# Nanobody substitutions against methylmalonyl-CoA epimerase

Target, methylmalonyl-CoA epimerase: MDTCIHHIAIAVHDLDAALTFYRDVLGLEVVERRAVPEEGVEIAFLPVGEGKIELLQPLSEEGGVARFLEKRGEGMHHVCLRVSDIEAAMERLRAAGARLLSEEPQVGARGTRYAFIHPKSAHGVLLELYEVAE

Starting nanobody, numbered sequentially: QWQLVESGGGLVQAGGSLRLSCTASGFTSSNYLMGWYRQTAGNEREWVAFIYSGGGTDYADSVKGRFTISRDNAKNTVYLQMNSLKPEDTAVYYCAAFVYGFYQFEEYWGQGTPVTVSS

A model of the two together, with the target as the first chain:
């Protein structure tokens, strides 16, 4: 299986406060920090080995991350796995009885292809599949 | 607020048909999935069918060829046409909707509609 962790996303109330722990105490480097206004979130990526931690702060009281925080508090939002062939991965998952949230891969920014797996198929974790375009 | 309301359940003889309906309100996302699950006493909910936002469908092996899921977008309603019903299809049927994206996952469930298939 040609699969690795792309990122683990963690929802937080305040990105600066979270960085006091992740950057300043744990010693992780922030390689990207930016607002994503169309999604109502500010993000920060911190590499850890071959993968990344992605910290997510809501920009307002609306949006998916704000609702996650209201319902669940701070914590792990999703896990993203990078795969070399997303269509083959989805076919294998479907054949094994996993429930995908889309029939085909969706296309995101910069040509990245992605899909989501229903959390009940993954023991309560929202799993995302990424196929990174080069 | 997302709300799902099912209807169409009831008692039917084996070999008969029923059509379940699920009307969604407050539903405005482009990335979503709707479907049907069913549950018998003492067991976990069992997946029955999905209809994807693009119109594709998928079915559990136990219902393929007998059940058809469809959608009327103008009414925000999803249907489950159940033909050639068997006693083992007896369950409470739940409509579900899953809204997903990079920074969200939300699930919505109806209250369930009982289906009894008598022999």

All structures and binding effects described here were computed, not measured.

## 1. G56R and G101I

Combining G56R in CDR2 with G101I in CDR3 made predicted binding much weaker. The glycines had only grazed target E103 and F116, respectively, and the mutant could not be placed reliably. Either larger residue may have crowded the interface or restricted its loop.

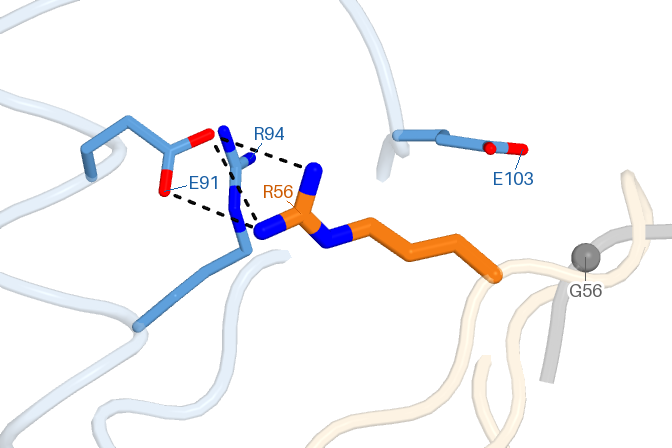
G56R with target E91, R94 and E103, showing the old side chain in gray, the new in orange and target residues in blue. Only one of the repeated predictions is pictured each time, with dashes for its possible hydrogen bonds; the text goes by what most predictions agree on, which may be fewer bonds.

## 2. Y103F

Y103F in CDR3 weakened predicted binding. The tyrosine had rested against target E39, V41, I43, L56 and V65, hydrogen-bonding to E54 and, through its backbone, to V65 and H77. Phenylalanine kept most of the packing but none of those bonds, suggesting that the hydroxyl helped seat the loop in this parent sequence.

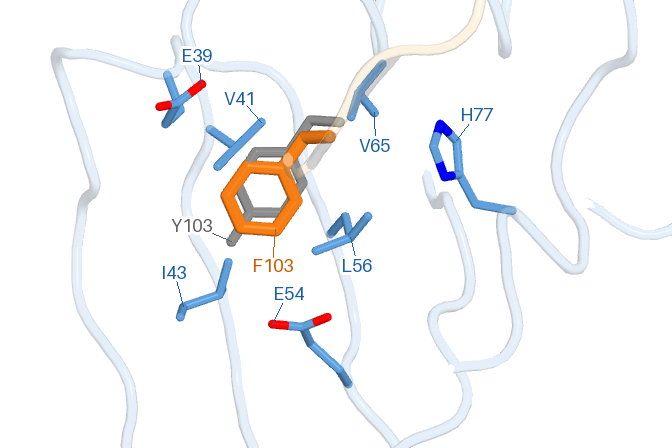
Y103F among target E39, V41, I43, E54 and L56.

## 3. Y100F and Q104F

Predicted binding was weaker with Y100F and Q104F, both in CDR3. Binder position 100 lost its hydrogen bond to the target L101 backbone and traded packing against F116 for Q106. Binder F104 leaned on target G64, which glutamine had only brushed. Neither substitution's effect was isolated.

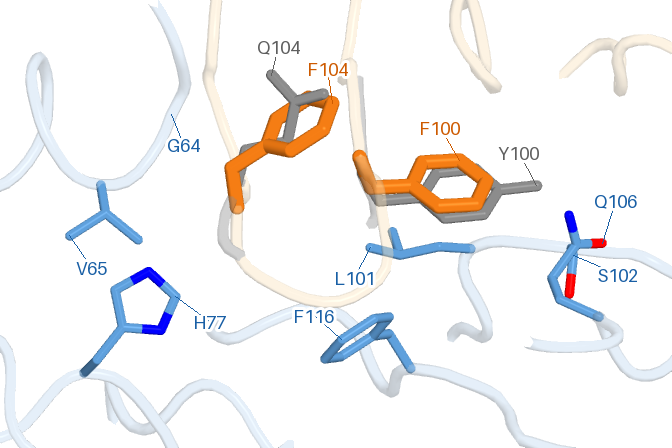
Y100F and Q104F with target G64, L101, Q106 and F116.

## 4. Y103R

With Y103R, predicted binding became much weaker. No dependable binding geometry emerged. The tyrosine's surroundings included target V41, I43 and L56, hydrophobic residues that probably suited a long, positively charged side chain poorly despite the nearby glutamates.

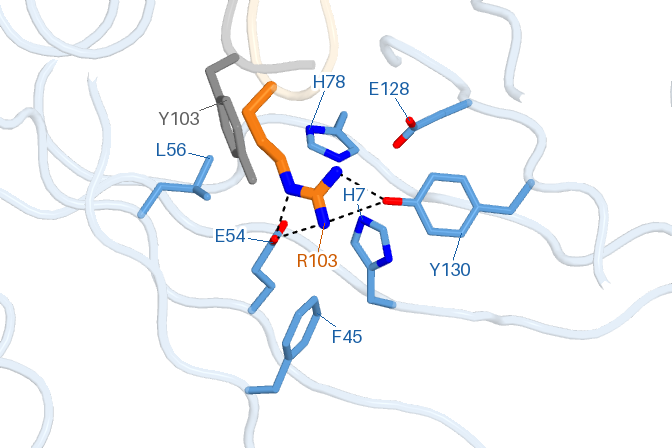
Y103R with target F45, E54, L56 and E128.

## 5. Y52L and Y100R

The mutant carrying Y52L in CDR2 and Y100R in CDR3 had much weaker predicted binding. Both tyrosines had lain against target L101, and their replacements could not be positioned with confidence. Removing two rings from one patch was a plausible cause.

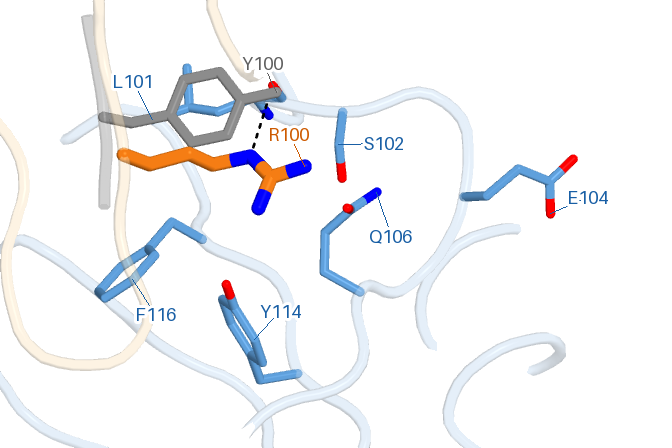
Y100R near target L101, S102, Q106 and F116.

## 6. F102S

F102S in CDR3 left predicted binding about the same. Phenylalanine had packed against target Y114, E128 and Y130, whereas serine merely skimmed H78, Y114 and F116. The ring therefore seemed dispensable despite its contacts, though the substitution was not kept.

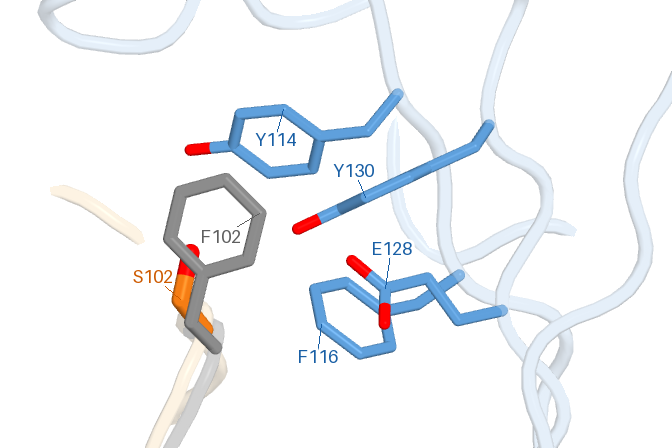
F102S beside target Y114, F116, E128 and Y130.

## 7. F105L

Much weaker predicted binding followed F105L in CDR3. Phenylalanine had nestled among target L101, H118, P119 and L126, and the leucine mutant had no reliable placement. Hydrophobicity alone was apparently insufficient, perhaps because this patch needed a broad, flat ring.

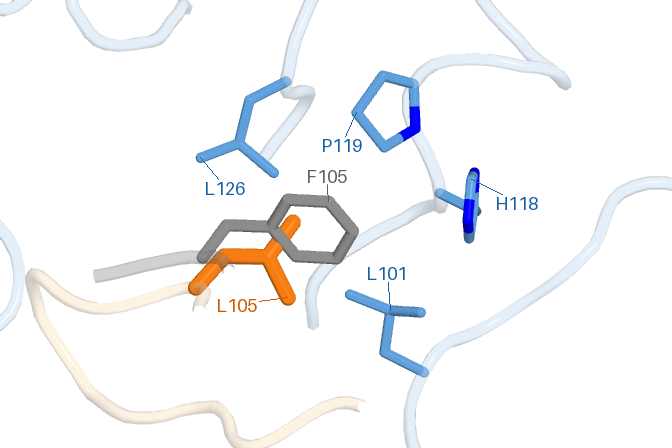
F105L among target L101, H118, P119 and L126.

## 8. F102L

Predicted binding was essentially unchanged by F102L. Leucine held on to target Y114 but gave up E128 and Y130, again suggesting a tolerant position. The starting design remained the parent sequence.

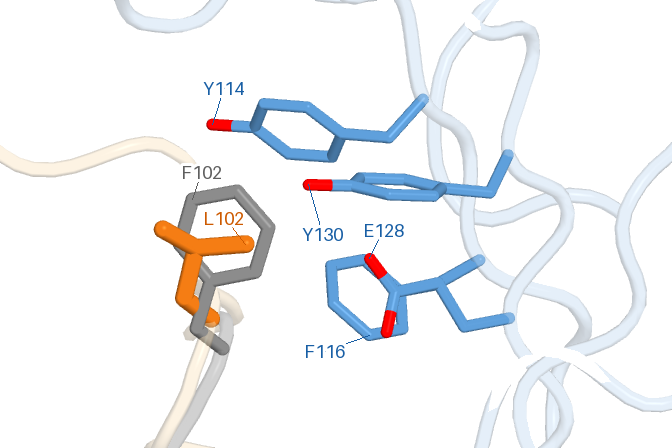
F102L beside target Y114, F116, E128 and Y130.

## 9. F102L and Y103A

Together, F102L and Y103A weakened predicted binding. Binder L102 now met target E39, while alanine retained only target V41 from the tyrosine's broad network. Since F102L alone had been neutral, shortening binder residue 103 was the likelier cause.

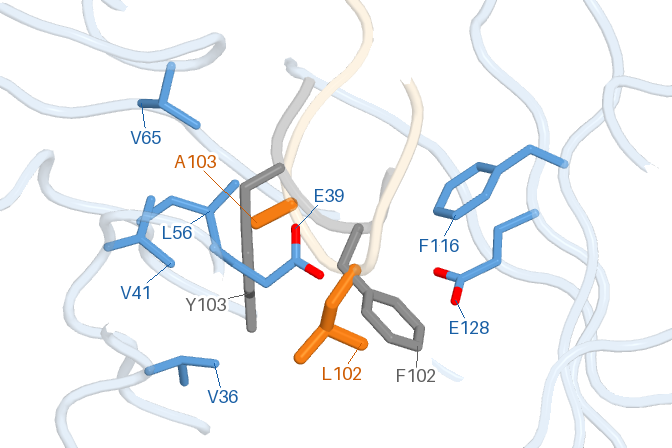
F102L and Y103A with target E39, V41, L56 and V65.

## 10. G101Q and Y103L

The pair G101Q and Y103L gave weaker predicted binding. Glutamine found no lasting partner, while leucine reached target V41, V65 and F116 but lacked the bond to E54. The nanobody also shifted, losing hydrogen bonds to target Q106 and the L101 backbone, so the changes extended beyond the substituted residues.

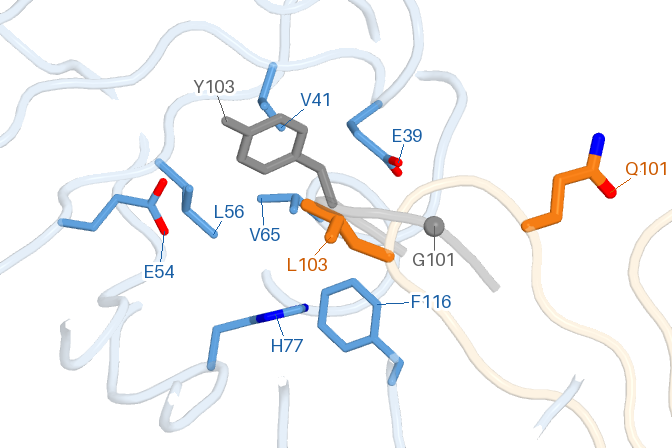
G101Q and Y103L with target E39, V41, E54, V65 and F116.

## 11. F102E

F102E made predicted binding stronger, and this mutant became the parent sequence. Glutamate preserved packing against target Y114 and Y130, hydrogen-bonded to Y130, and bonded through its backbone to E39 and Y114. These polar contacts apparently outweighed the nearby negative charge of target E39.

Elsewhere, binder framework E44 gained a salt bridge to target K120, binder Y103 switched its hydrogen bond from target E54 to R34, and binder N31 lost its bond to target Q106.

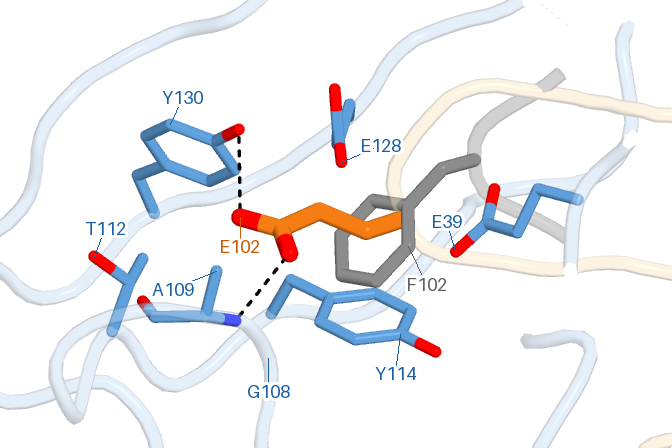
F102E with target E39, Y114, E128 and Y130.

## 12. G101A

Predicted binding was much weaker after G101A. Glycine had lightly touched target E39, Y114 and F116, whereas alanine grazed G64 and R67 in a shifted complex lacking the salt bridge to target K120. Such a cost for one methyl group suggested that the loop relied on glycine's backbone freedom.

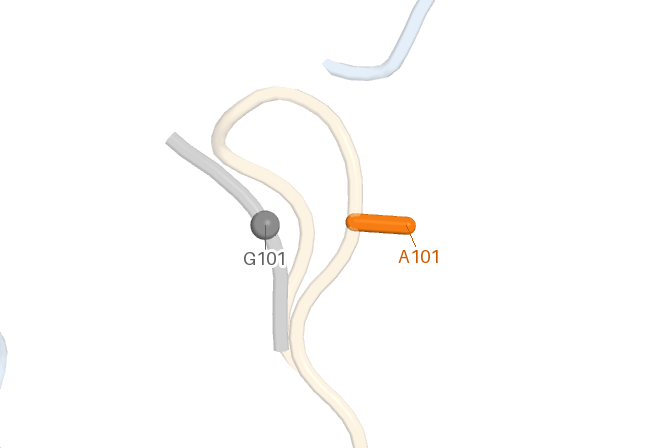
G101A, with the old binder laid onto the new pose.

## 13. Y100F and E106D

Introducing Y100F and E106D in CDR3 strengthened predicted binding, and both were carried forward. Binder F100 still lay against target L101 and F116, without the hydrogen bond to the L101 backbone. The shorter aspartate formed a salt bridge with target R67, which glutamate had only rested against in this parent sequence. That pairing may have supplied the gain, but neither substitution was tried alone.

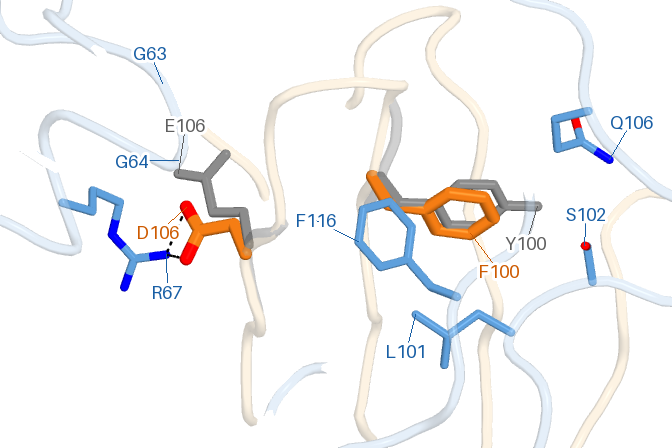
Y100F and E106D with target G64, R67, L101 and F116.

## 14. Y52F and Y103N

Y52F with Y103N produced no clear change in predicted binding, and neither was kept. Binder F52 maintained packing along target L101, S102 and E103 but lost the bond to the L100 backbone. Asparagine surrendered the bond to target R34 and most of its predecessor's packing, perhaps compensating with a new hydrogen bond to E39.

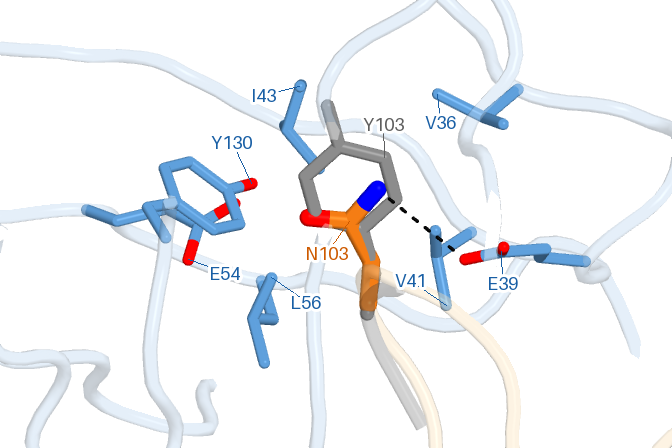
Y103N among target V36, E39, V41, I43 and L56.

## 15. G101Y and Q104Y

Installing G101Y and Q104Y led to weaker predicted binding. Both rings touched target E39, and binder Y104 preserved glutamine's bond to the target G64 backbone. However, binder Y103 lost target L56 and binder F105 lost target P119, so the added bulk may have unsettled neighboring contacts.

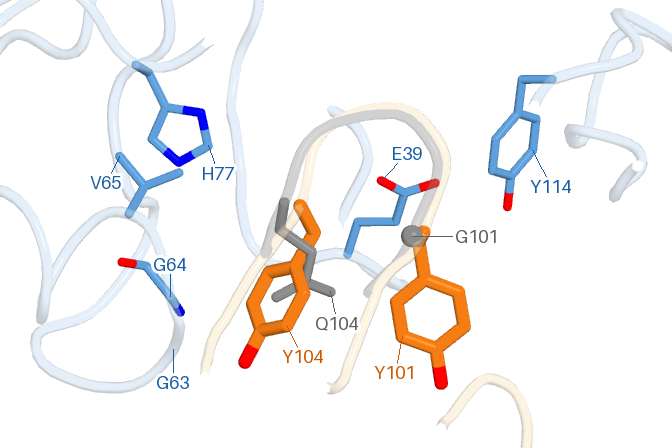
G101Y and Q104Y with target E39, G63 and G64.

## 16. Y103N

On its own, Y103N left predicted binding roughly level, and the parent sequence kept tyrosine. Asparagine gave up the ring's packing and its bond to target R34, but bonded to E39 through both side chain and backbone. In this background, a small polar residue could apparently stand in for the ring.

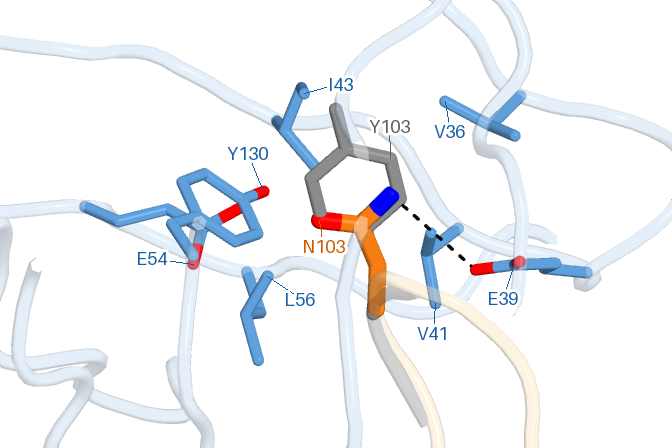
Y103N with target E39, V41, I43 and E54.

## 17. Y108N

Predicted binding stayed about the same with Y108N in CDR3, which was not retained. Tyrosine had leaned on target R67, while asparagine scarcely reached it, implying that this packing contributed little.

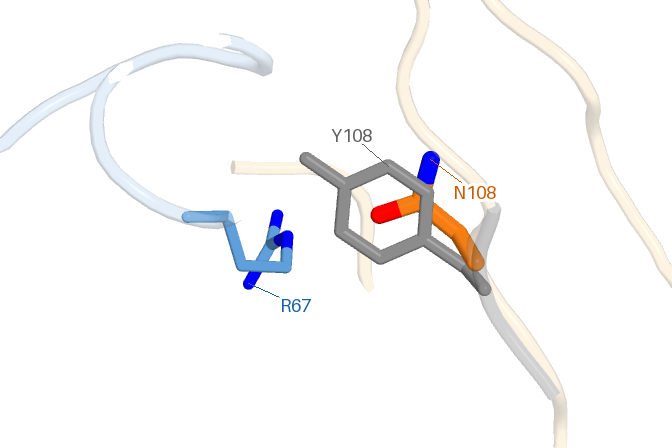
Y108N beside target R67.

## 18. F50N and S53R

The CDR2 substitutions F50N and S53R yielded stronger predicted binding, and both were kept. Binder position 50 lost its packing against target R99, position 53 had no persistent target contact before or after, and binder Y52 lost its bond to the target L100 backbone. The contacts did not explain the gain.

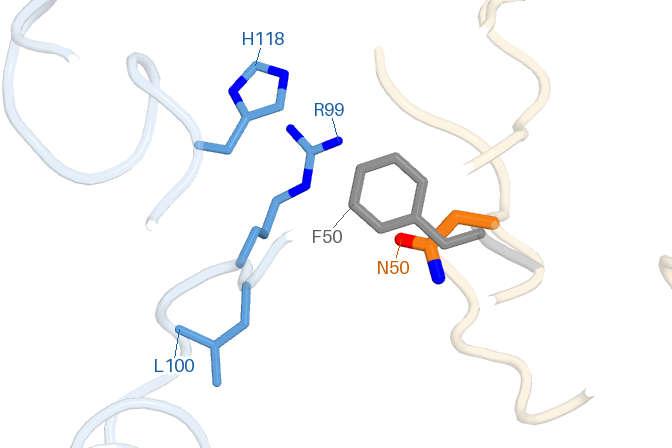
F50N with target R99, L100 and H118.

## The final design and the target's preferences

The best design combined F50N, S53R, Y100F, F102E and E106D. Its predicted binding was much stronger than the starting design's, and its interface was modelled with confidence.

Final sequence: QWQLVESGGGLVQAGGSLRLSCTASGFTSSNYLMGWYRQTAGNEREWVANIYRGGGTDYADSVKGRFTISRDNAKNTVYLQMNSLKPEDTAVYYCAAFVFGEYQFDEYWGQGTPVTVSS

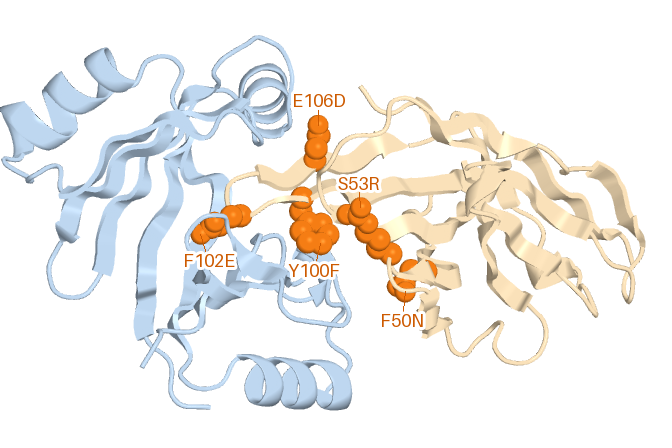
The final complex, with the target pale blue, the binder pale orange and side chains that differ from the start as orange spheres.

The predictions favored an interface carried mainly by CDR3. Aromatic binder residues at 100 and 105, joined by Y52 from CDR2, covered the patch around target L101. Glutamate did best at binder 102, bonding to target Y130, and aspartate at 106 paired with target R67. Binder 103 preferred a neutral side chain able to hydrogen-bond: tyrosine or, in the later background, asparagine. From the framework, Y37 and W47 met target R99, and E44 paired with target K120.

The predictions disfavored every mutant that replaced binder G101, as well as leucine at 105 and arginine or phenylalanine at 103. Aromatic residues at 104, alanine or leucine at 103, and loss of the rings at 52 and 100 also accompanied weaker predicted binding, although only in double mutants.